The surface covered by this binder lay on a GNAT-family acetyltransferase from Brevibacterium, where it spanned helices, loops and neighbouring strands and mixed hydrophobic side chains with charged ones.

Target sequence: MAQSHFIVRMTQNDWSRVRAIRLASLKDAPAAFGGSYERESQVDEAKWRERVETATTFMCVKQGHDIGFATFAVRDGCADLGGTWVHPAHRGHGAVDALINAVFTEAQRAGYAEIRLRVFEENQRAIGAYLRLGFRMTGEIDRLPDGREALYMVHTFG

The starting design, a 68-residue minibinder: KYRIKAEKDDYGYYVIFIYDENVKKKVLYILVAWKENGEWKFRAYRRRNRRFEEVEVEGFKFALELIR

Folding the sequences together gives this model.
Amino acid sequence: MAQSHFIVRMTQNDWSRVRAIRLASLKDAPAAFGGSYERESQVDEAKWRERVETATTFMCVKQGHDIGFATFAVRDGCADLGGTWVHPAHRGHGAVDALINAVFTEAQRAGYAEIRLRVFEENQRAIGAYLRLGFRMTGEIDRLPDGREALYMVHTFG
Amino acid sequence: KYRIKAEKDDYGYYVIFIYDENVKKKVLYILVAWKENGEWKFRAYRRRNRRFEEVEVEGFKFALELIR
């Protein structure tokens, strides 16, 4: 019996699961993401289906439960690791690594030599995980209108 | 005056964040250390103005001596 997690690529028909895990991430770590639970909870099905179609979401499933997700997108011509989150109760058991490796595989299959991400400076746990998984700081910092700073990191395949 | 937050993750990586106490939550250095085939490996970054630059581990040791 697999007591471990497995990774599933979401389709448009999985929009409700994607919505649910995204909202859970915003409730758990509102400071780590650019959206808000209140605002995103009001987004309708059609918009969620569009989001799932335009960016690839990977779901981590353990014992029938969705426990985390990661998103692959293309932004400004570059492969981008988007929203990444694992439920606190399931951290430290390889789920984030499996999710990010699924994104790496997707980016490589799409022909990208590297993948980028943006992470808020205060999200130290995430920065630490990205450094472990082979990301490096590009040095670039993005300052948001609210004064928060996001750090750019990159991982080169190969 | 600096503060240090250091953690060992579940994968054996040590991640060290060094802060300027005069500017709360603003990270000056980010360091990661891990063992590979019995040998310690390091990667370190220093904030310089509005950028992070990768630095040699030797330069990082100097910064650590400033904050104890």

Every structure and every effect on binding described here was a judgement by a prediction model, not a measurement. Each round made changes to the incumbent, the best binder up to that point.

Round 1 put arginine in place of Phe17, and predicted affinity decreased. On the binder's second strand, the ring had rested against target Gln124 and Ile127; with arginine, the complex could not be placed reliably. A flexible, charged side chain was probably a poor substitute for that packing.

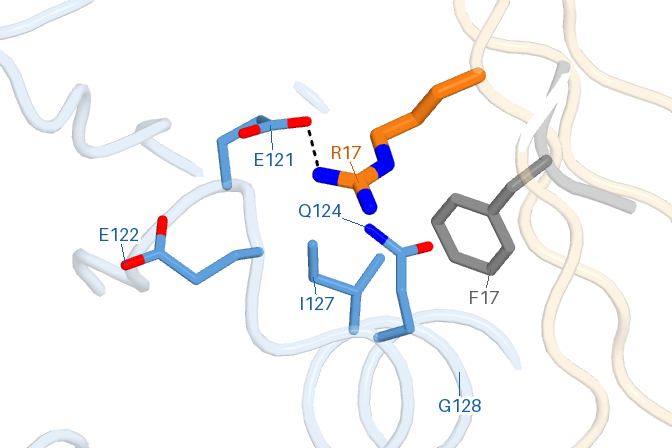
Arginine (orange) in place of Phe17 (gray), with target Glu121, Gln124 and Ile127 in blue. Only one of the repeated predictions is pictured each time, with dashes for its possible hydrogen bonds; the discussion ignores those that don't recur across predictions.

Round 2 combined valine in place of Glu7, threonine in place of Val15 and arginine in place of Phe17, and scored below the starting design. Val15 had lain against target Gly128, while Glu7 had no consistent partner. The binding geometry was again uncertain, so the added changes evidently did not rescue the arginine.

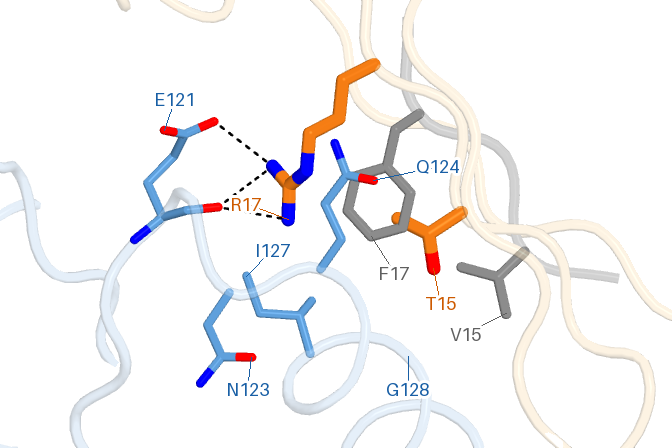
Arginine in place of Phe17 and threonine in place of Val15, with target Gln124, Ile127 and Gly128.

With valine in place of Glu7, alanine in place of Val27 and lysine in place of Arg48, round 3 far outperformed the start in silico and became the incumbent. On the third strand, Ala27 kept the backbone hydrogen bond to target Glu121 but shed valine's packing there. Val7 grazed target Gln124, position 48 stayed out of steady contact, and binder Glu54 gained a salt bridge to target Arg136. Less crowding beside Glu121 may have helped, though no change was tested alone.

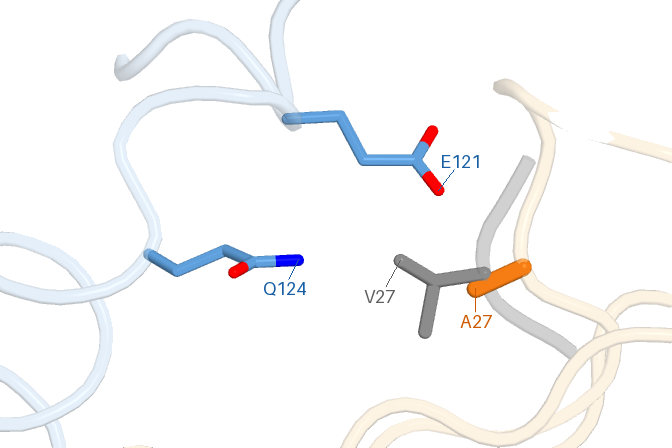
Alanine in place of Val27, with target Glu121 and Gln124.

Round 4 tried leucine in place of Tyr11, leucine in place of Phe17 and glutamate in place of Lys25, giving a much poorer predicted binder. Leu11, in a loop, still met target Arg132 but could not make tyrosine's hydrogen bond to the backbone of target Gly94. Leu17 reached target Gln124 but no longer Ile127, and position 25 remained peripheral. Losing either aromatic side chain could have been responsible.

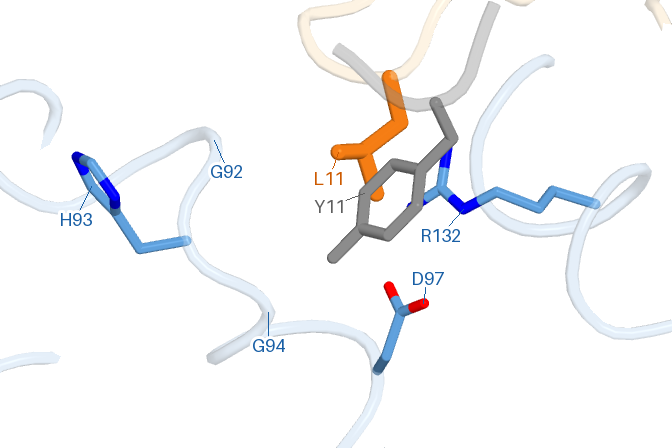
Leucine in place of Tyr11, with target Gly94, Asp97 and Arg132.

Serine in place of Asp9, in round 5, sharply decreased predicted affinity. The first-strand aspartate had formed a salt bridge with target Arg132, which the short, neutral serine only brushed. That charge pairing appeared important in this incumbent.

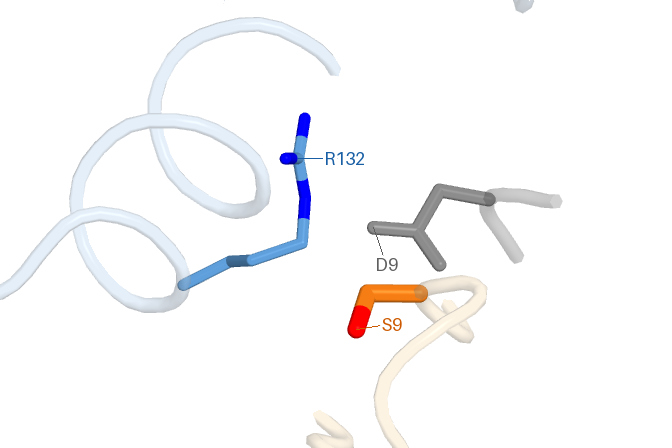
Serine in place of Asp9, with target Arg132.

Round 6 placed lysine in place of Arg50 and scored about level with the incumbent, which was retained. The loop arginine had only skimmed target Gly139 and Ile141. Lysine kept the charge and the faint contact with Ile141, consistent with a conservative swap at the interface's edge.

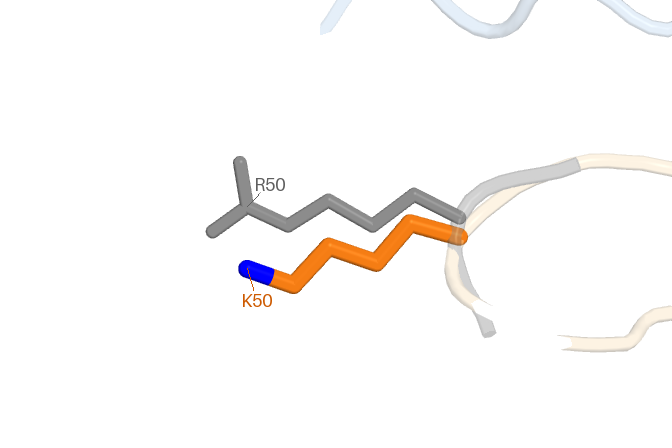
Lysine in place of Arg50, with no target residue near enough to show.

Round 7 brought arginine in place of Phe17, proline in place of Lys24 and glycine in place of Arg50, and underperformed heavily in silico. Arg17 lost the contact with target Ile127, while binder Lys5 and Tyr19 lost their hydrogen bonds to target Gln124. Positions 24 and 50 had little or no contact to lose, although proline and glycine could have altered their loops.

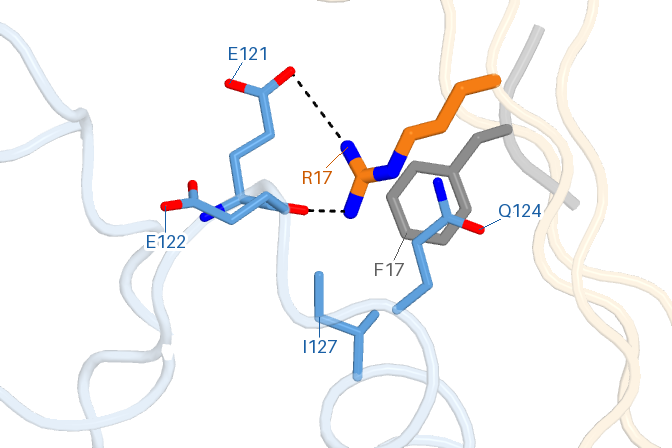
Arginine in place of Phe17, with target Glu121, Gln124 and Ile127.

In round 8, threonine in place of Val15, alanine in place of Val32 and lysine in place of Arg46 increased predicted affinity, and all were carried forward. Threonine, similar in shape to valine, still sat against target Gly128. Ala32 made lighter contact with target Leu131, and position 46 had no stable partner before or after. These contacts did not explain the gain.

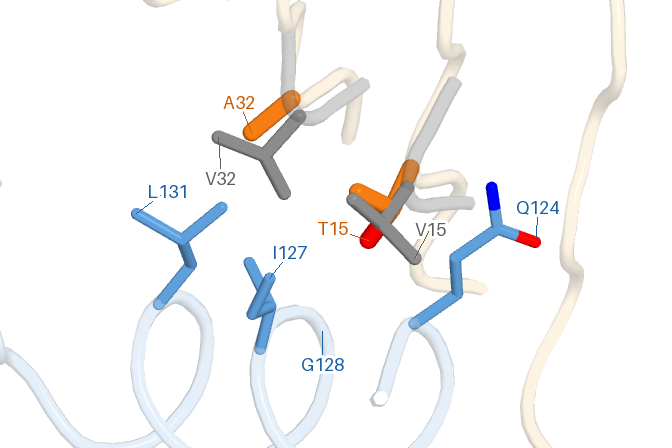
Threonine in place of Val15 and alanine in place of Val32, with target Gly128 and Leu131.

Round 9 introduced isoleucine in place of Ala27, lysine in place of Arg47 and tyrosine in place of Arg50, and scored far below the incumbent. Ile27 pressed against target Glu121 without the backbone hydrogen bond, and binder Lys26 lost its salt bridge to target Glu149. Lys47 preserved the bridges to both glutamates, and Tyr50 removed a like-charge pairing with target Arg143. Bulk at position 27 was therefore a plausible, unproven cause.

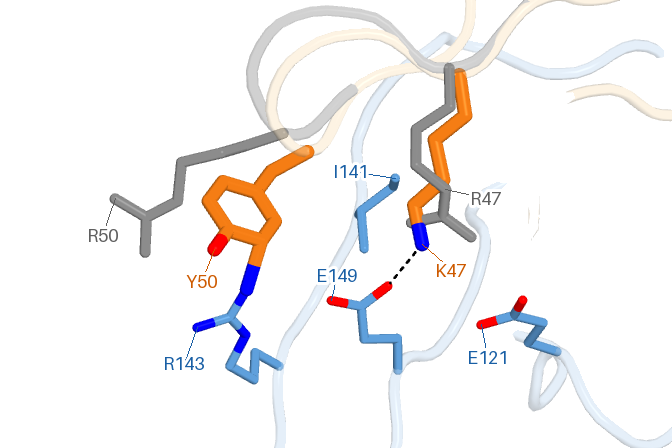
Lysine in place of Arg47 and tyrosine in place of Arg50, with target Glu121, Ile141, Arg143 and Glu149.

Glutamine in place of Arg68 left predicted affinity essentially unchanged in round 10 and was not kept. Neither residue, at the binder's C-terminus, engaged the target consistently.

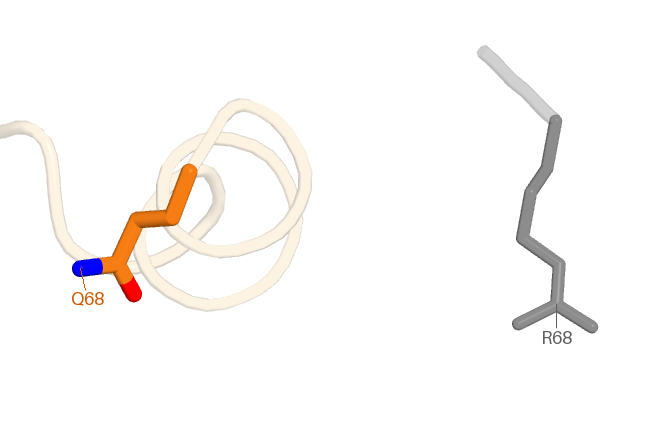
Glutamine in place of Arg68, with the old binder overlaid on the new pose and no target residue nearby.

Round 11, with leucine in place of Tyr45, produced a far poorer predicted binder. The fourth-strand tyrosine had both packed against target Met137 and hydrogen-bonded to its backbone. With leucine, no dependable arrangement of the complex emerged, suggesting that the ring, its hydroxyl or both anchored the interface.

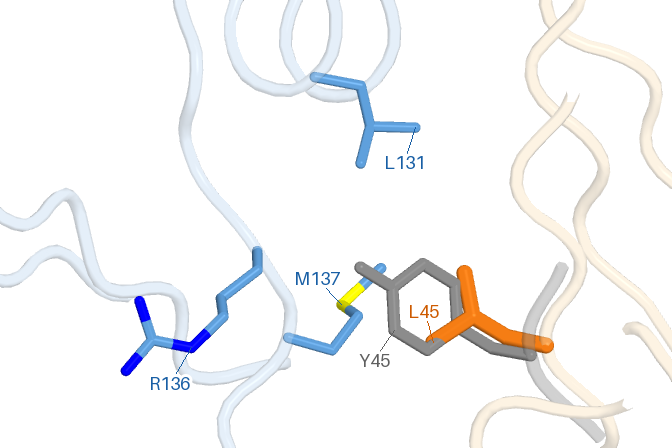
Leucine in place of Tyr45, with target Leu131, Arg136 and Met137.

Round 12 used arginine in place of Lys5, glycine in place of Val7 and lysine in place of Glu54, and underperformed in silico. Lysine's hydrogen bond and packing with target Gln124 dwindled to a glancing contact, and Gly7 no longer reached that residue. Lys54 lost a faint contact with target Arg136, possibly through repulsion. Glycine may also have loosened the first strand.

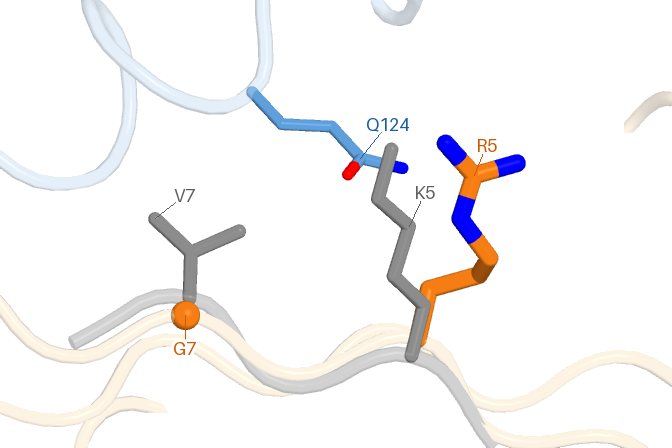
Arginine in place of Lys5 and glycine in place of Val7, with target Gln124.

Methionine in place of Tyr13, phenylalanine in place of Arg50 and asparagine in place of Phe52 made up round 13, and predicted affinity decreased steeply. On the fifth strand, Phe52 had nestled among target Met137, Ile141 and Leu151, its backbone hydrogen-bonded to that of target Gly139. The small, polar asparagine kept none of this, the likeliest source of the damage. However, Met13 also lost a hydrogen bond to the backbone of target Leu131, and Phe50 made only marginal contacts.

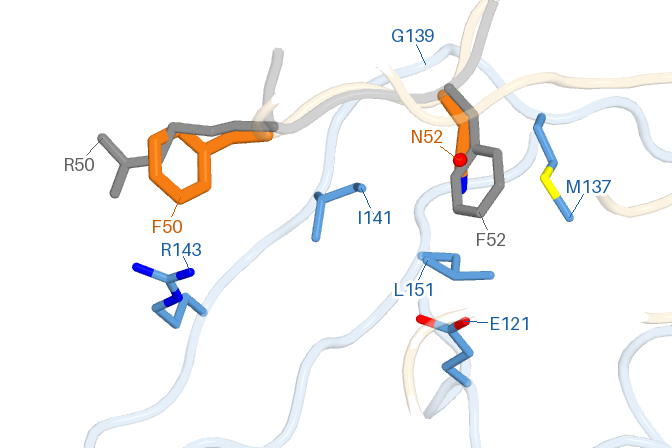
Asparagine in place of Phe52 and phenylalanine in place of Arg50, with target Met137, Gly139, Ile141, Arg143 and Leu151.

Round 14 put valine in place of Tyr13, scored above the incumbent and replaced it. Val13 packed against target Gly128 and Arg132, giving up tyrosine's contacts with Leu131, and binder Val7 settled against target Gln124 and Arg125. The smaller, strand-favoring residue may have let the sheet sit better on the target helix. Binder Asp9 lost its salt bridge to Arg132, so that pairing seemed dispensable in this setting.

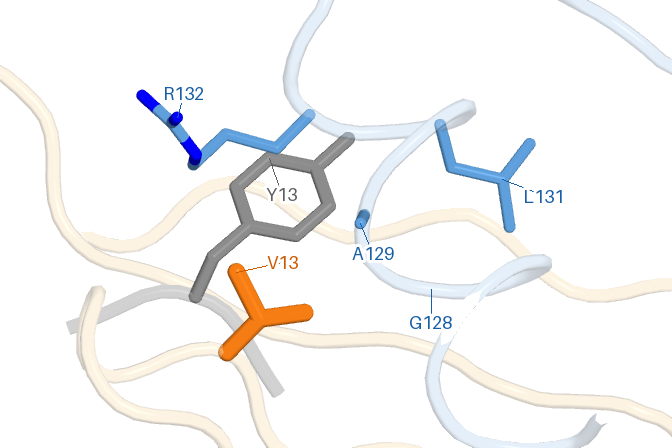
Valine in place of Tyr13, with target Gly128, Leu131 and Arg132.

For round 15, the changes were glycine in place of Tyr11, serine in place of Ala32 and aspartate in place of Glu36, and the result was a poorer predicted binder. Tyr11 had spread across target Arg91, Gly92, Val96 and Arg132, hydrogen-bonding to the Gly92 backbone; glycine merely grazed Arg132. That loss probably mattered, although Ser32 also loosened contact with target Leu131 and Asp36 fell out of reach.

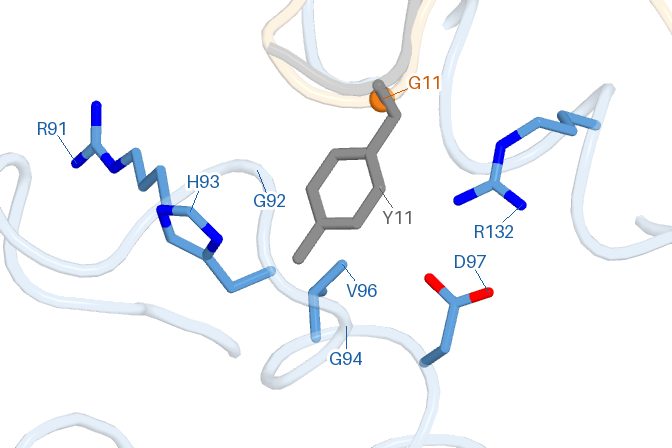
Glycine in place of Tyr11, with target Arg91, Gly92, Val96 and Arg132.

Round 16 tested valine in place of Thr15, arginine in place of Phe17 and serine in place of Lys26, and scored below the incumbent. Here Arg17 found a salt bridge to target Glu121 and a hydrogen bond to the backbone of target Glu122, but binder Arg47 lost its own bridge to Glu121. Position 15 lost its backbone hydrogen bond to target Gln124, and Ser26 offered target Glu149 only a hydrogen bond instead of a salt bridge. The gains apparently did not repay the losses.

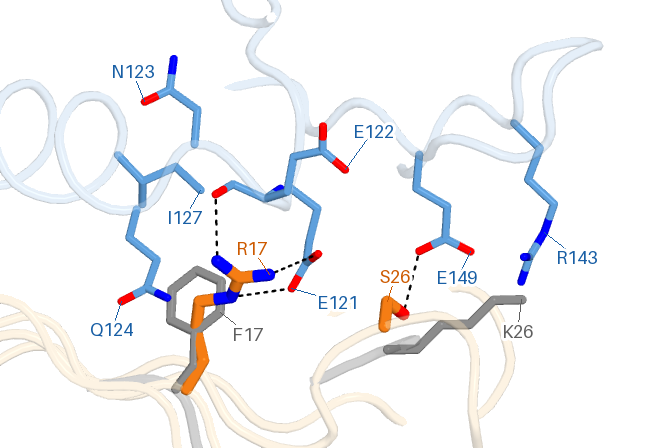
Arginine in place of Phe17 and serine in place of Lys26, with target Glu121, Glu122, Gln124 and Glu149.

The best design came from round 14 and was a far better predicted binder than the start, with a confidently modelled interface. It had acquired Val7, Val13, Thr15, Ala27, Ala32, Lys46 and Lys48.

Final sequence: KYRIKAVKDDYGVYTIFIYDENVKKKALYILAAWKENGEWKFRAYKRKNRRFEEVEVEGFKFALELIR

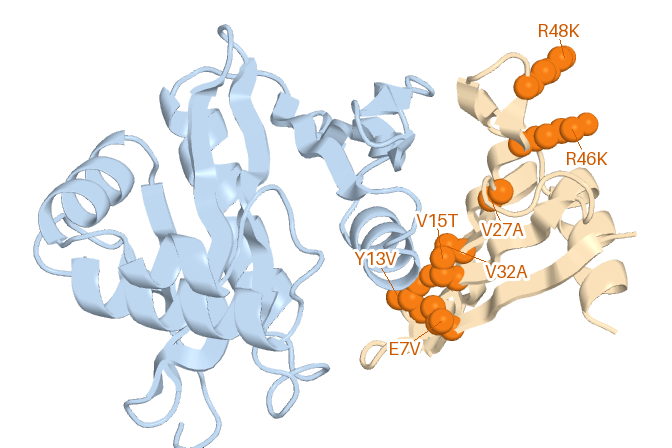
The final complex, with the target pale blue, the binder pale orange and side chains that differ from the start as orange spheres.

Overall, the predictions favored aromatic anchors on the binder: Tyr45 on target Met137, Phe17 against target Gln124, Phe52 among target Met137, Ile141 and Leu151, and Tyr11 by the target loop around Gly92. Single changes supported Tyr45 and Phe17, whereas the other two rested on combined changes. Between these anchors, the predictions favored compact side chains, most clearly valine at 13 and more tentatively alanine at 27 and 32. The best design also held positive residues at 26 and 47 against the target's glutamates, while lysine at 50 and glutamine at 68 made little difference. The predictions argued against arginine at 17, leucine at 45 and serine in place of Asp9, and, less conclusively, against bulk at 27 or removing the rings at 11 and 52.